# Side-chain swaps in a minibinder against a plant O-methyltransferase dimerisation domain-containing protein

The target is a plant O-methyltransferase dimerisation domain-containing protein.

Target sequence: MGSEVRASHELLQAQAHIWNHIFSFINSMSLKCAVQLGIPDVIQKHGQPITLSELVSALPISPTKAHFIPRLMRILVHSGFFAQESLSGGEQGYVLTDASALLLKDNPMSPRPFLLAMLNPILTDPWQYLTTWFQNDFPKIRRFMWCMG

Starting binder sequence: SKLSYFEDQAELQVALFEFVDGREVLEVFKEHFGDSDPEIAKIIKEAKKKDDRKAYKKALEKIFKYYIKKFS

Modelled complex:
Amino acid sequence: MGSEVRASHELLQAQAHIWNHIFSFINSMSLKCAVQLGIPDVIQKHGQPITLSELVSALPISPTKAHFIPRLMRILVHSGFFAQESLSGGEQGYVLTDASALLLKDNPMSPRPFLLAMLNPILTDPWQYLTTWFQNDFPKIRRFMWCMG
Amino acid sequence: SKLSYFEDQAELQVALFEFVDGREVLEVFKEHFGDSDPEIAKIIKEAKKKDDRKAYKKALEKIFKYYIKKFS
Repeated sequence: MGSEVRASHELLQAQAHIWNHIFSFINSMSLKCAVQLGIPDVIQKHGQPITLSELVSALPISPTKAHFIPRLMRILVHSGFFAQESLSGGEQGYVLTDASALLLKDNPMSPRPFLLAMLNPILTDPWQYLTTWFQNDFPKIRRFMWCMG
Repeated sequence: SKLSYFEDQAELQVALFEFVDGREVLEVFKEHFGDSDPEIAKIIKEAKKKDDRKAYKKALEKIFKYYIKKFS
């Protein structure tokens, strides 16, 4: 009984670990998107917890995509970049955490430029060839990329 | 440790430099940093003077080394 329960718990933890690695890419792109949309800066400018409707109204997004913002924010709340606080009247509002405060445009110590550079396709696309790199001394992509330089 | 982990990630990124135009990489860094970080600006300027593939790869190595220390 105890060892069977423990083995099942360890298997669930192993599955979750794999799942988290499969979707780490999405967590990074969600963060990049929030920074590019200016979500940390909009929240700071608001000066108090910002409601979902207030946030959506302040963002440079298509009105037809507004209903996806709560999904984006849920990912980023779970990742610790934003938090939710109750407002008077019971409605929830988003606030910065220490992590997203570091990503403000006006923060001179910000890792924001590094985040944007590292998550640029120029920097991320080569990772698709990591397996090829291990398997080959002269990968096919090397000739293409080298000749373009 | 986290420092060692980030160093491994940086080493793999540099190794994958074979699949990217180093001038494009440095232009991405220049676009997002501009002149706001004098060390990054110096690294890019020195690489552009030499203007060869080896210099661009070394500049990327220097940028990662600098920022791993800065954020660790």

All structures and binding outcomes here are computed predictions, not measurements.

## 1. V28Y

Binder V28, in helix 2, touches target A117, N120, I122 and L123. Does the V28Y mutant outperform the baseline (the best design so far, initially the starting sequence)?

Result: No, it is predicted to underperform. Tyrosine hydrogen-bonds to target N120 but loses L123, and neighbouring contacts rearrange, with binder H32 leaving target P113 and L116. The ring may fit this spot less well than compact valine.

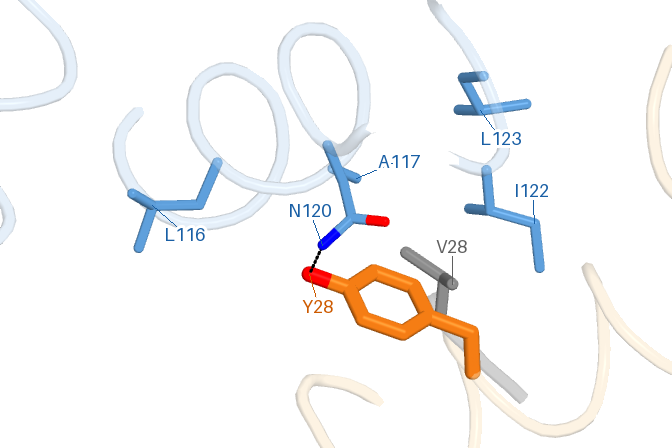
V28Y near target A117, N120, I122 and L123, with the old side chain gray, the new one orange and target residues blue. Each close-up shows one of several predicted models, with close polar atoms joined by dashes; the description keeps to bonds found in a majority of the models.

## 2. R23L and V28E

Binder R23, in helix 2, has no steady target contact, while V28 meets the patch around target L123. Does R23L with V28E improve or worsen binding?

Result: The pair worsens predicted binding. Binder L23 finds no lasting partner, and E28, like tyrosine, hydrogen-bonds to target N120 and loses L123. That bond seems a poor substitute for valine's nonpolar fit, though neither swap is tested alone.

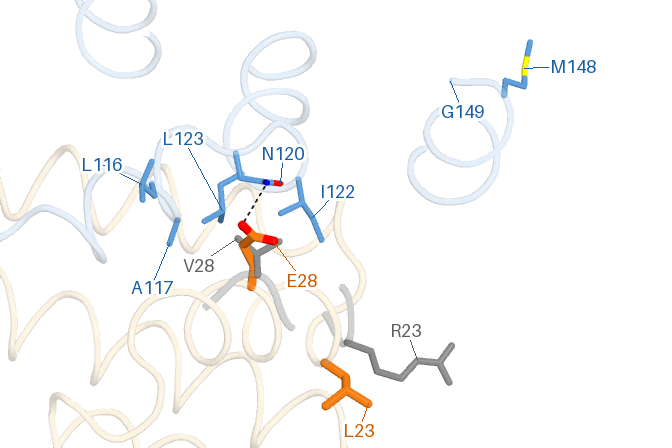
V28E and R23L, with target residues including A117, N120, I122 and L123.

## 3. F19Y

Binder F19, in a loop, lies against target P126, Y129, W133, I141 and M145. Does F19Y give better affinity than the baseline has?

Result: No, predicted affinity is about equal, so F19 stays. Tyrosine keeps target P126, Y129 and W133 and trades I141 and M145 for P139. The shared aromatic ring probably does most of the work.

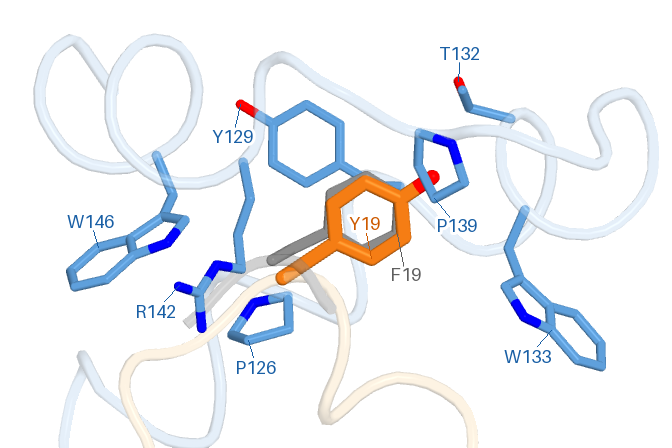
F19Y beside target P126, Y129, W133 and P139.

## 4. K48L

Binder K48, in helix 3, makes no consistent contact with the target. How does K48L compare with the baseline?

Result: It probably matches the baseline in modelled binding and is not kept. Leucine also stays off the target, which likely explains the lack of effect.

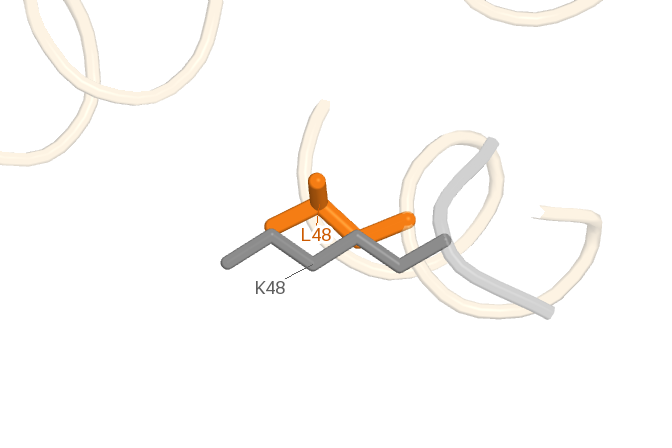
K48L, with no target residue near enough to draw.

## 5. F29L

Binder F29, in helix 2, rests on target F114, A117 and L123. Would one anticipate weaker binding from F29L?

Result: No, comparable binding is predicted, and F29 stays. Leucine only grazes target A117 and M118, and binder V28 loses target L123. The thinner contacts do not explain the tie, and they suggest that losing L123 is not the whole story at binder position 28.

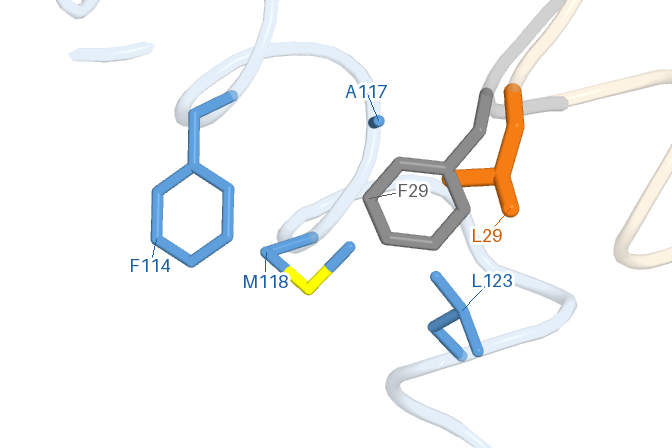
F29L facing target F114, A117, M118 and L123.

## 6. L12W and R53I

Binder L12, in helix 1, touches target W127, and binder R53, in helix 4, touches target W146. Does the mutant with L12W and R53I outperform the baseline?

Result: No, it is predicted to underperform. It cannot be placed reliably on the target, so its contacts are unknown. Tryptophan may be too bulky, but either swap could be responsible.

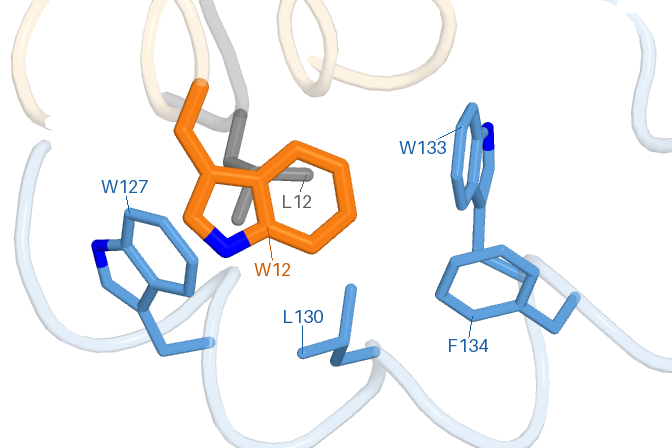
L12W with target W127, L130, W133 and F134.

## 7. L12Y

The baseline still sets binder L12 against target W127. Does L12Y alone improve or worsen binding?

Result: It worsens predicted binding, although tyrosine keeps target W127 and also reaches L130 and F134. The added contacts do not explain the loss. Taken with the tryptophan mutant, it suggests that leucine suits this site better than a large ring.

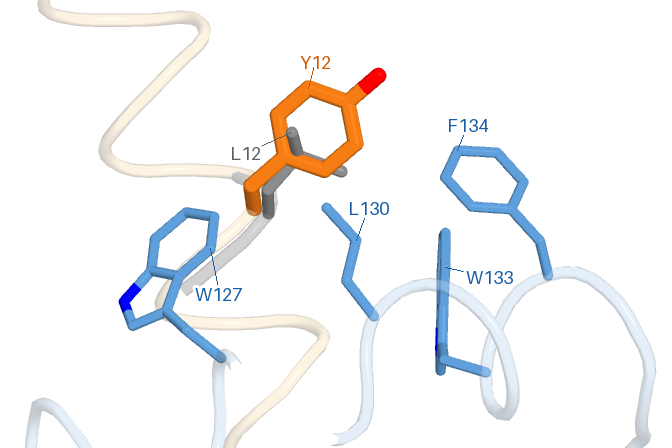
L12Y with target W127, L130, W133 and F134.

## 8. E18P

Binder E18, in the loop after helix 1, only brushes target R142 and M145. Does E18P give better affinity than the baseline has?

Result: Yes, predicted affinity is better, and E18P joins the baseline. Proline merely skims target F138 and I141, so contacts explain little. Its ring restricts the backbone and may steady the loop that carries binder F19.

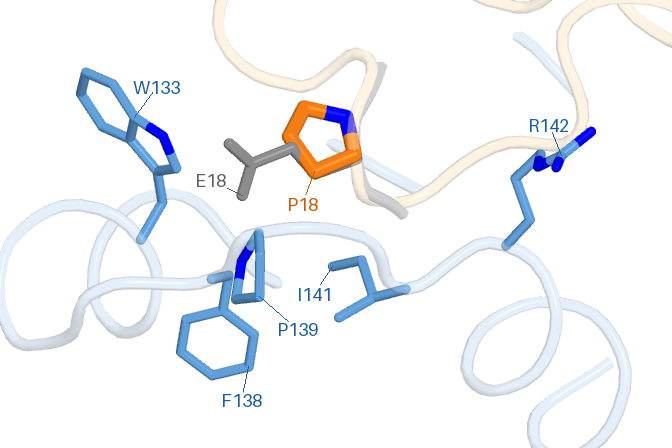
E18P near target F138, I141 and R142.

## 9. V25T

Binder V25, in helix 2, sits against target L123. How does V25T compare with the baseline?

Result: It probably underperforms in modelled binding. Threonine is similar in shape and still touches target L123, but replaces a methyl with a hydroxyl. Holding that polar group against leucine likely costs favourable interactions with water.

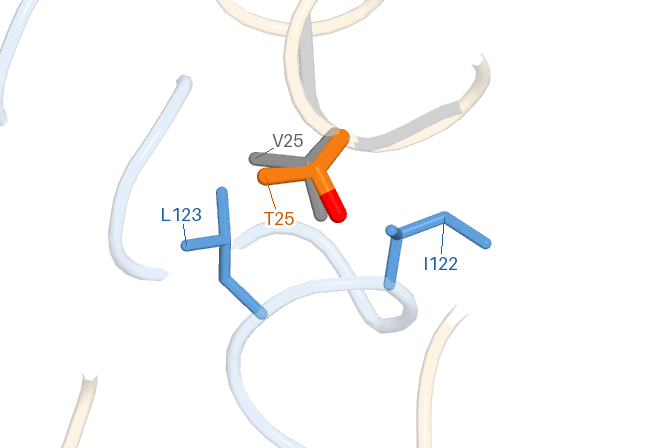
V25T beside target I122 and L123.

## 10. H32E and Y67E

Binder H32, in helix 2, touches target P113, L116 and A117, while binder Y67, in helix 4, touches target F114. Would one anticipate weaker binding from H32E with Y67E?

Result: No, better binding is predicted, and both swaps carry forward. Each glutamate keeps its predecessor's partners, so contacts do not explain the gain, and neither swap can take sole credit. Their methylene groups may supply the packing while the charged tips stay in water.

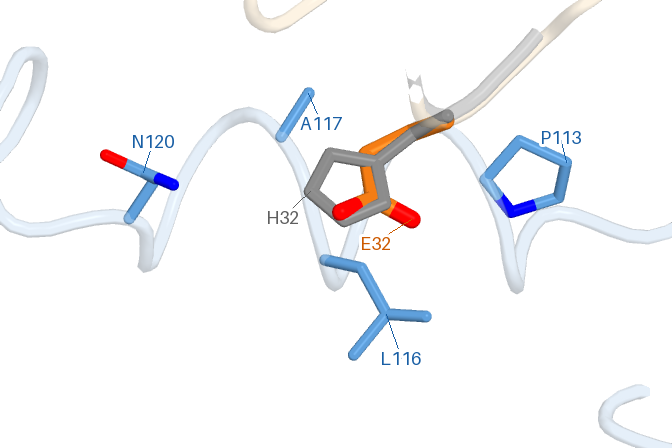
H32E beside target P113, L116, A117 and N120.

## 11. F17V

Binder F17, in the loop, has no stable partner on the target. Does F17V outperform the baseline?

Result: No, it is predicted to underperform. Valine has no such partner either, so direct contacts offer no explanation. Phenylalanine may support the binder's own fold or loop shape.

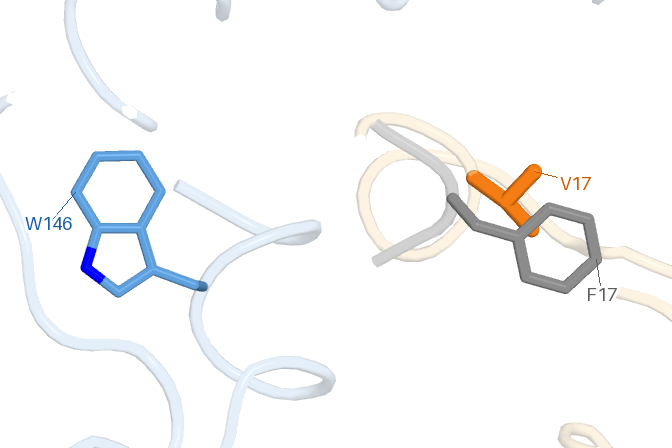
F17V with target W146.

## 12. F64L

Binder F64, in helix 4, presses against target F114 and M118. Does F64L improve or worsen binding?

Result: It improves predicted binding and enters the baseline. Leucine keeps the same partners, and binder F29 now reaches target M118. A smaller nonpolar side chain may let its neighbours settle closer to the target.

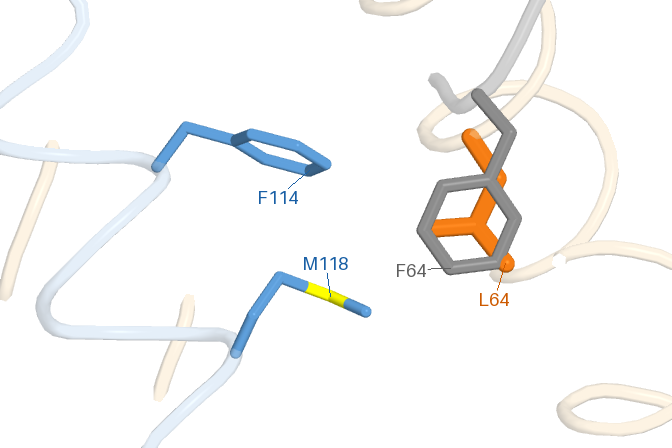
F64L against target F114 and M118.

## 13. A15I and L16E

In helix 1, binder A15 touches target W133 and hydrogen-bonds to it through its own backbone. Binder L16 nestles among target P126, W127, L130 and W133. Does A15I with L16E give better affinity than the baseline has?

Result: No, predicted affinity is far poorer, and no dependable bound arrangement emerges. Burying a charge in this nonpolar pocket is a plausible cause, but isoleucine could also crowd target W133.

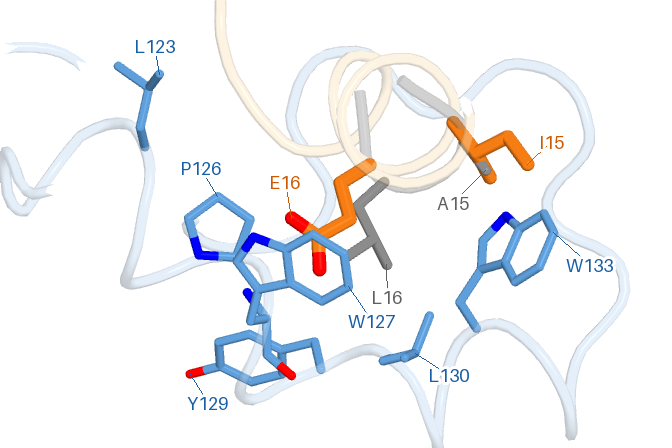
L16E and A15I near target P126, W127, L130 and W133.

## 14. Q9Y and L64I

Binder Q9, in helix 1, makes faint contact with target W127, and binder L64 touches target F114 and M118. How does Q9Y with L64I compare with the baseline?

Result: It probably underperforms in modelled binding. Binder Y9 engages target M118 and W127, and binder F71 gains target M109, but isoleucine keeps only target M118. Its branching near the backbone may cost the contact with target F114, though the tyrosine could also contribute to the decline.

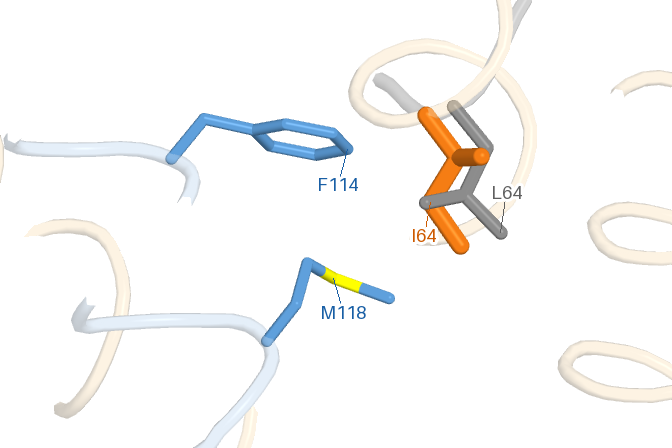
L64I against target F114 and M118.

## 15. E24K and I44V

Binder E24, in helix 2, leans on target I122, while binder I44, in helix 3, has no regular target contact. Would one anticipate weaker binding from E24K with I44V?

Result: No, comparable binding is predicted, and neither swap is kept. Lysine still touches target I122, and valine stays off the interface. Binder F19 gains target F144, while binder Q13 and F29 lose packing against target L123 and M118, respectively. Charge at binder position 24 seems to matter little, unless the swaps offset each other.

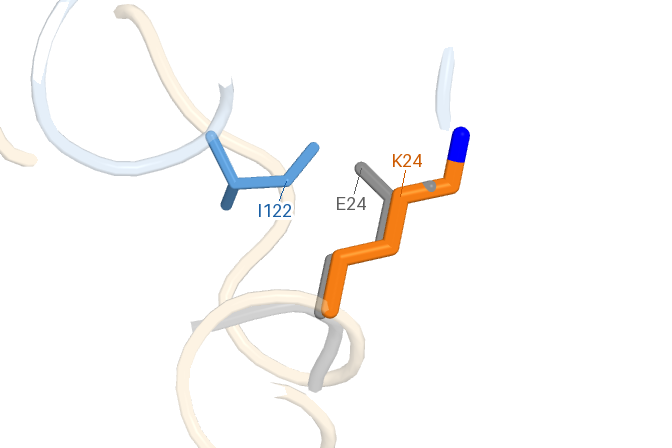
E24K beside target I122.

## 16. L16Y

Binder L16 occupies the pocket formed by target P126, W127, L130 and W133. Does L16Y outperform the baseline?

Result: No, it is predicted to underperform by a wide margin. Tyrosine keeps those partners, adds target Y129 and M145, and hydrogen-bonds to the backbone of target P126 and L130. However, binder Q13 loses its packing against target L123 and its hydrogen bonds to target W127 and the L123 backbone. The pocket seems to suit a nonpolar residue of leucine's size, which also fits the L16E mutant.

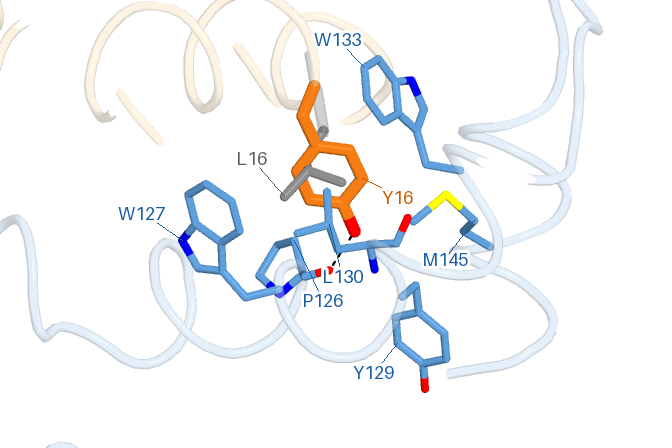
L16Y among target P126, W127, Y129, L130, W133 and M145.

## What does this target want from a binder?

The best design carries E18P, H32E, F64L and Y67E. It is predicted to bind far better than the start, with a confidently modelled interface.

Final binder sequence: SKLSYFEDQAELQVALFPFVDGREVLEVFKEEFGDSDPEIAKIIKEAKKKDDRKAYKKALEKILKYEIKKFS

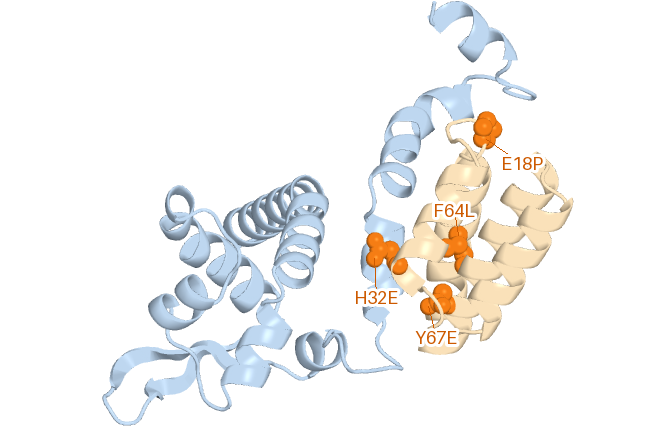
The final complex, with the target pale blue, the binder pale orange and side chains that differ from the start as orange spheres.

The predictions favor closely fitting nonpolar side chains on a largely hydrophobic surface. Around target P126, W127 and W133, that means leucine at binder positions 12 and 16 and an aromatic ring at 19, with binder Q13 and A15 supplying hydrogen bonds. Near target I122 and L123, they favor valine at binder positions 25 and 28. Binder F29, F33 and L64 cover the patch around target F114, with leucine preferred at 64 and tolerated at 29.

Around this core, the predictions favor binder F17, P18 and the pair E32 and E67. They argue against large rings at binder positions 12, 16 and 28, and against polar replacements at 25 and probably at 16 and 28. Extra contacts or hydrogen bonds do not by themselves raise predicted affinity, especially when they displace existing ones.